The target is a helix-turn-helix transcriptional regulator from Bacillota.

Target sequence: MSLNERIKFCMKEKNINQKQLSLLTNITESSISKYLNDERTPRIDVLVNIAKALGVTTDYLLGEEKKENLNLANIKLVLARGKKSLTEEEKIELIKFILEDND

Starting antibody Fv, each chain numbered sequentially: VH: QVQLVQSGAEVKKPGSSVKVSCKASGGDFSNSAISWVRQAPGQGLEWMGRIGVVEGDTNYAQKFQGRVTITADKSTSTAYMELSSLRSEDTAVYYCARLQASLDSSGKLVRNEVWGQGTAVTVSS VL: DIQMTQSPSSLSASVGDRVTITCRASQSIDNDLSWYQQKPGKAPKLLIYAASSLRSGVPSRFSGSGSGTDFTLTITSLQPEDFATYYCQQYNSDPYTFGQGTKVEIK

Computed backbone of the complex, before any changes:
């Protein structure tokens, strides 16, 4: 299953619609829709937020694609953050990625 | 245990700008929205806008569009509201509020909400 | 923008009275409505969210009802600490909007 399909699956299991996910994450419904339709790939900080809202881990959402998607998400996070420091949770996810990059 | 502490009271001249800070402690700042609400003396609550912290997306009430800028700095867990071109009718107490929803054990959506103490802004010549 | 109209704008009541405040939305907001209590010089306090869900720690004499466009806040036995101004707020869509408030005063 792809990332967007795993997110939809978690939403269905928790009986959460797009509006409720927007309230849980404080991400706009427009952005939520784009993530769910694979029109936009979430950055790692966005993915952490979605995982928290759904009560799952980022590893669970990434599944068989986790390493490759995490690589892209981390690159986008670095580019988006540029000169700013990361939160502790974002640092932990980046460290996990670095330690698993031979996988 | 989440707390919001706002910057102190300000006296401003017409035509100037004010920037009010709202520092969050405790909880997950990235996972929240910060709203700004003002209240003029003897008047009701007026919603100004909000920011979703993780993506930085803002929404403003039409009345303030073009005059208000809301920002968030995740590294300091601080939100800011800047109101420009001040007039006497902008004299008010300005509140920030942190909004975060969660799911309880039964899967029901629960709203968590914490307010800052308010910042009095007086606009006078 | 969704307009929120509260009724009445003020009321006088005695301790022990049952108080009813209504809030009407200009379009359906499903159940995305909050009720707030505000005392002079203090920040608003959330009482009810999702039209009828009581926030933890709020006394059970407060209740909310309604969906769509018509909403009601009820206080079943008014206490001295309940004299305050009450606001509804919709959070169905941006911009969020407050009702104009209802001041509950001692008779």

All structures and binding outcomes here are computed predictions, not measurements.

## Variant 1

Q: Does changing L to F at heavy position 103 and Y to R at light 91 weaken or strengthen binding?

A: It greatly weakens predicted binding. Heavy F103 still meets target I16 and L24, but light R91 loses the tyrosine's packing against target L23. That lost nonpolar contact may matter, though neither change is tested alone.

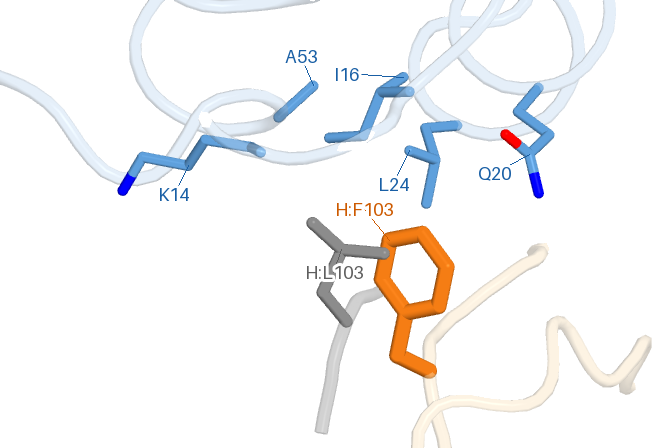
Heavy L103 (old, gray) to F (new, orange), with target I16 and L24 (blue). Here and below, any dashes link polar atoms that lie close in one sampled model; the text follows the consensus of the predictions, so the two can differ.

## Variant 2

Q: Would D to E at heavy 28 and V to L at heavy 54 give me a better binder?

A: No, a predicted equivalent. Heavy E28 preserves the salt bridge to target K52. Heavy L54 loses target I27 and a backbone hydrogen bond to R43, but still packs against D45, V46 and N49. Similar chemistry seems tolerated.

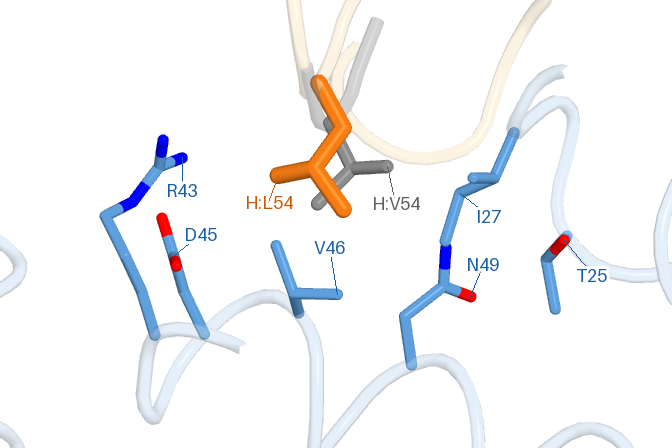
Heavy V54 to L, with target D45, V46 and N49.

## Variant 3

Q: Do D to R at heavy 28 and Y to I at light 91 reduce the binder's hold?

A: Yes, the predicted hold is reduced. Light I91 retains target L23, but heavy R28 replaces attraction to target K52 with a clash of positive charges, a plausible cause.

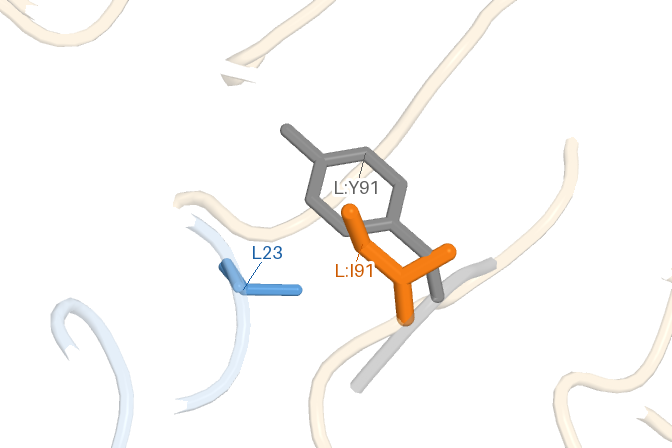
Light Y91 to I, with target L23.

## Variant 4

Q: How does S to V at heavy 102, with L to Y at heavy 103, stack up against the running best?

A: Far behind in predicted binding. Heavy S102 grazes target L24, and heavy L103 rests against target I16 and L24. The variant cannot be placed reliably, so contacts cannot explain the drop.

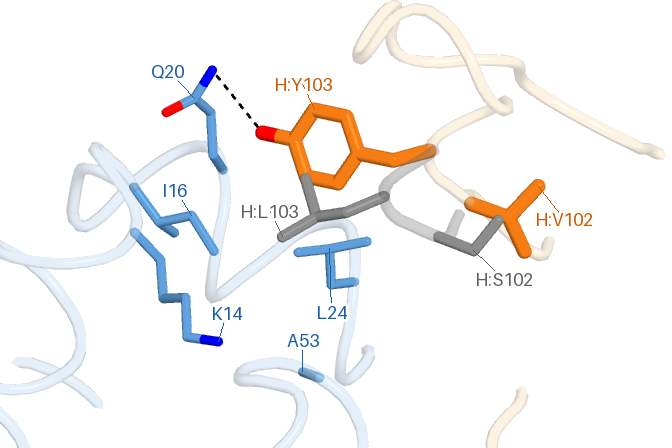
Heavy S102 to V and L103 to Y, with target I16 and L24.

## Variant 5

Q: Is E to R at heavy 55, with L to K at heavy 109, a gain or a loss?

A: A large predicted loss, with no dependable binding arrangement. Heavy E55 pairs with target R40, while heavy L109 covers target Q20, L23 and L24. Positive charge probably suits neither setting.

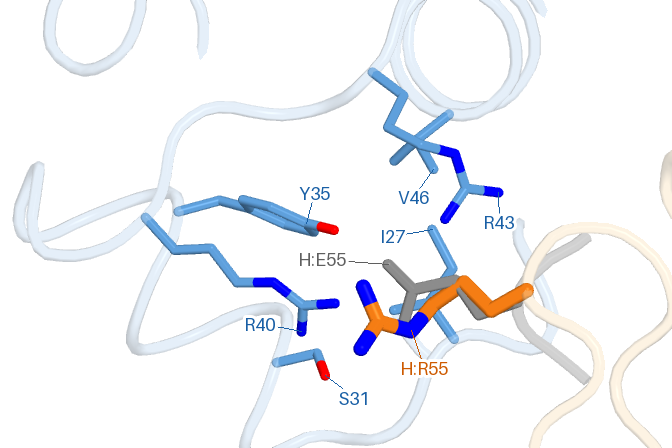
Heavy E55 to R, overlaid on the earlier pose, with target Y35 and R40.

## Variant 6

Q: Do D to G at heavy 28 and R to F at heavy 50 weaken or strengthen binding?

A: They sharply weaken modelled binding. Heavy G28 has no side chain to pair with target K52. Heavy F50, replacing an arginine without a stable partner, only brushes target T28, apparently little compensation.

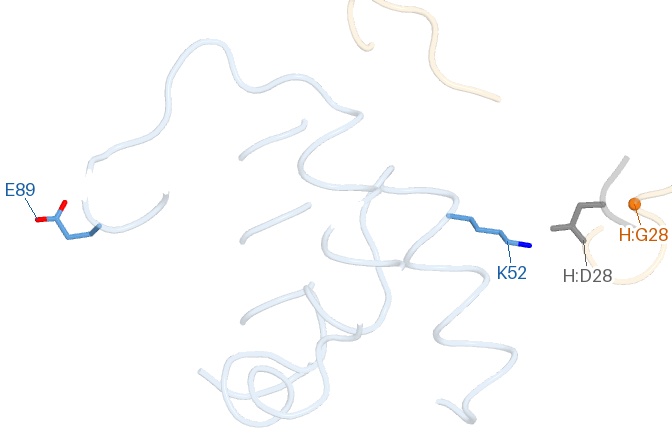
Heavy D28 to G, with target K52 and E89.

## Variant 7

Q: Would ordering D to G at heavy 28 and L to S at heavy 103 get me a better binder?

A: No, a much worse one is predicted. The bridge to target K52 disappears again, and small, polar heavy S103 gives up the leucine's contacts with target I16 and L24. Both losses may contribute.

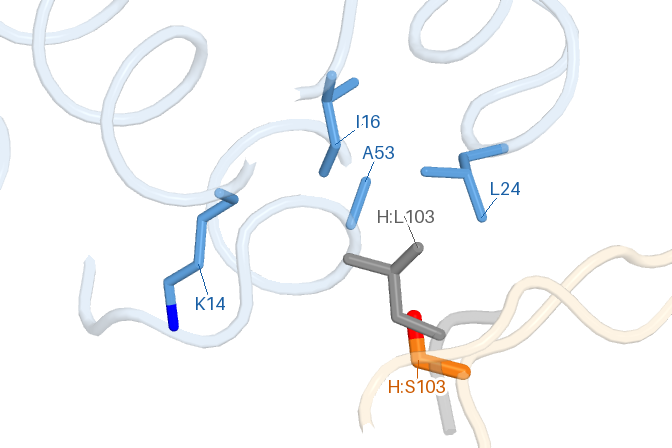
Heavy L103 to S, with target I16 and L24.

## Variant 8

Q: May I ask whether L to M at heavy 99 and D to Y at light 32 loosen the hold?

A: No, the predicted hold becomes firmer, making this the running best. Heavy M99 keeps the backbone hydrogen bond to target N26. Light Y32 trades a salt bridge with target K19 for packing against K19 and L23, while light Y91 gains a backbone hydrogen bond to that lysine. The added packing may help, but so may the methionine.

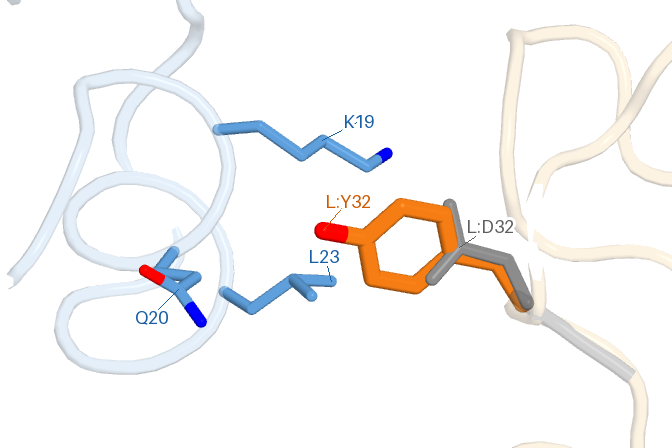
Light D32 to Y, with target K19 and L23.

## Variant 9

Q: How does A to H at heavy 33, with A to K at heavy 101, compare with the running best?

A: It is predicted to fall far behind, and no trustworthy complex emerges. The alanines sit against target N26 and L24 respectively, where these bulkier, polar replacements may not fit.

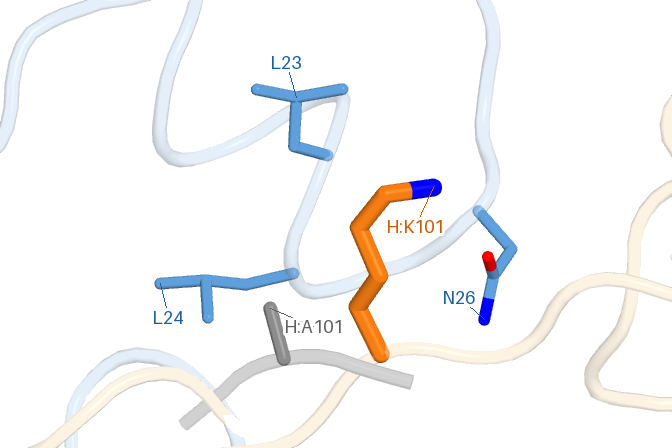
Heavy A101 to K, with target L23, L24 and N26.

## Variant 10

Q: Would you call A to N at heavy 33, with L to T at heavy 109, a gain or a loss?

A: A loss, as modelled. Heavy N33 maintains contact with target N26, but heavy T109 loses target L23 and only skims Q20 and L24. Threonine seems too short to cover this patch.

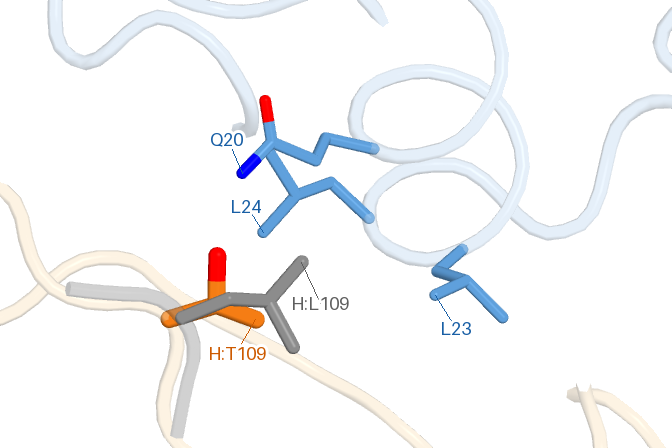
Heavy L109 to T, with target Q20, L23 and L24.

## Variant 11

Q: Do E to R at heavy 55 and Y to W at light 91 weaken or strengthen binding?

A: They weaken predicted binding. Heavy R55 keeps hydrogen bonds to target S31 and Y35 but may repel R40. Light W91 stays against target L23 yet loses the backbone bond to K19, and heavy L109 slips off target Q20 and L23.

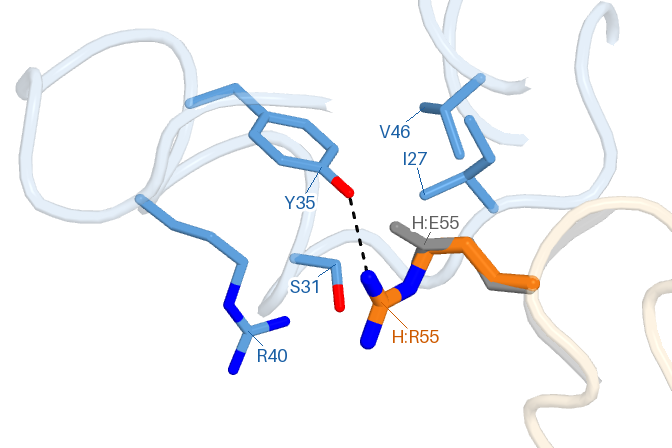
Heavy E55 to R, with target S31, Y35 and R40.

## Variant 12

Q: Would G to F at heavy 52 and Y to D at light 32 give me a better binder?

A: Yes, a better one is predicted, and it becomes the running best. Where glycine hardly reaches target N26, heavy F52 lies across target N26, I27 and T28. Light 32 returns to aspartate, shedding its packing and only grazing target K19. The new ring is the likelier source of the gain, though it is not tested alone.

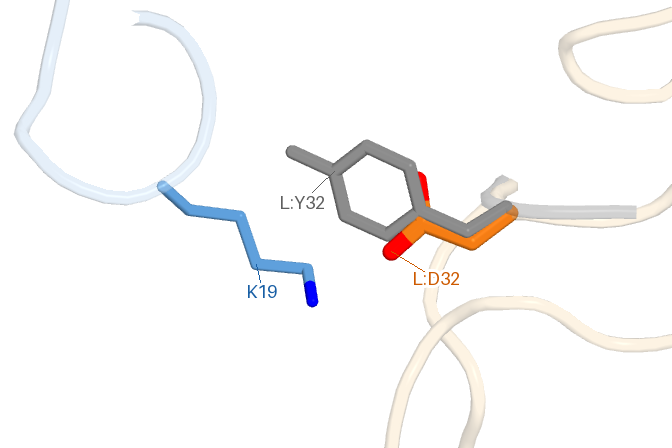
Light Y32 to D, with target K19 and the old binder overlaid on the new pose.

## Variant 13

Q: Do A to T at heavy 101 and N to R at light 92 reduce the hold?

A: No, the expected hold is about the same, so the running best stays. Heavy T101 keeps target L24 and picks up L23, which heavy L109 loses. Light R92 retains the backbone hydrogen bond to target K19, which plausibly depends little on the side chain.

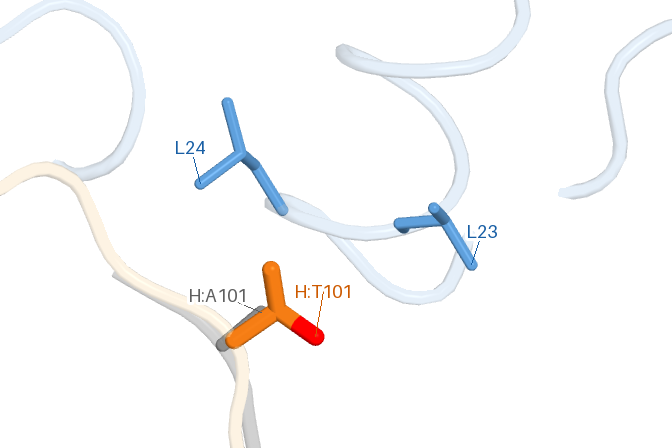
Heavy A101 to T, with target L23 and L24.

## Variant 14

Q: Where does L to D at heavy 109, with S to T at light 93, stand against the running best?

A: Behind it in computed binding. Light 93 has no lasting target contact either way. Heavy D109 abandons target L23 and L24 and scarcely reaches Q20, suggesting a short acid suits this nonpolar patch poorly.

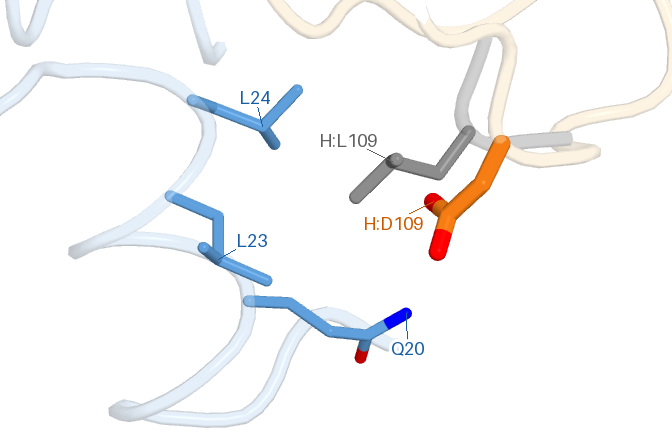
Heavy L109 to D, with target Q20, L23 and L24.

## Variant 15

Q: Is V to N at heavy 54, with M to L at heavy 99, a gain or a loss?

A: A large predicted loss. Heavy N54 hydrogen-bonds to target R43 and D45 but loses valine's packing against D45 and V46. Heavy 99 makes only glancing contact either way. Elsewhere, the bridge to target K52 and hydrogen bonds to N49 and N26 vanish, suggesting a wider disturbance.

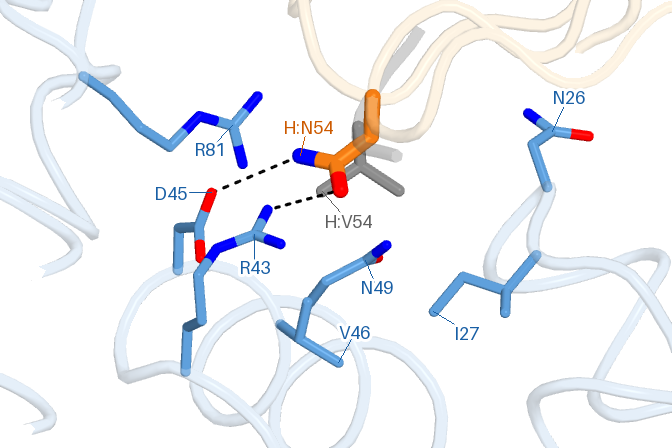
Heavy V54 to N, with target R43, D45 and V46.

## What the predictions favor

Variant 12 is best overall, far ahead of the start in predicted binding. It carries G to F at heavy 52 and L to M at heavy 99.

Final sequence: VH: QVQLVQSGAEVKKPGSSVKVSCKASGGDFSNSAISWVRQAPGQGLEWMGRIFVVEGDTNYAQKFQGRVTITADKSTSTAYMELSSLRSEDTAVYYCARMQASLDSSGKLVRNEVWGQGTAVTVSS VL: DIQMTQSPSSLSASVGDRVTITCRASQSIDNDLSWYQQKPGKAPKLLIYAASSLRSGVPSRFSGSGSGTDFTLTITSLQPEDFATYYCQQYNSDPYTFGQGTKVEIK

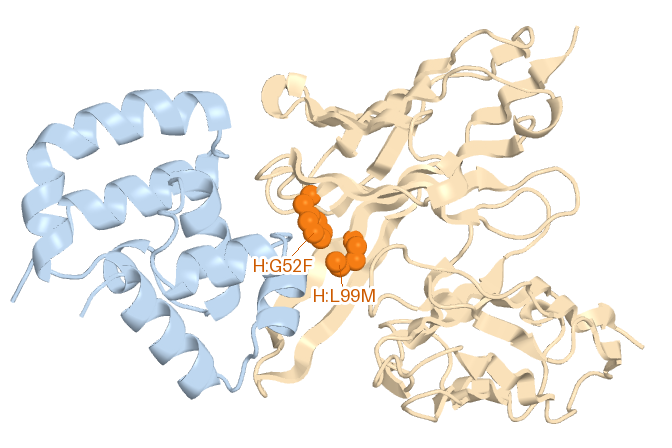
The final complex, with the target pale blue, the binder pale orange and changed side chains as orange spheres.

Because the changes come in pairs, individual preferences are inferences. The predictions favor nonpolar cover for target I16, L23 and L24: leucines at heavy 103 and 109, tyrosine at light 91, and a small residue at heavy 101. They also favor an aromatic ring at heavy 52 over target N26 to T28, valine or leucine at heavy 54, and possibly methionine at heavy 99. Acids at heavy 28 and 55 complement target K52 and R40.

They disfavor removing or reversing those charges, placing polar residues at heavy 54, 103 or 109, and crowding heavy 33 and 101 together.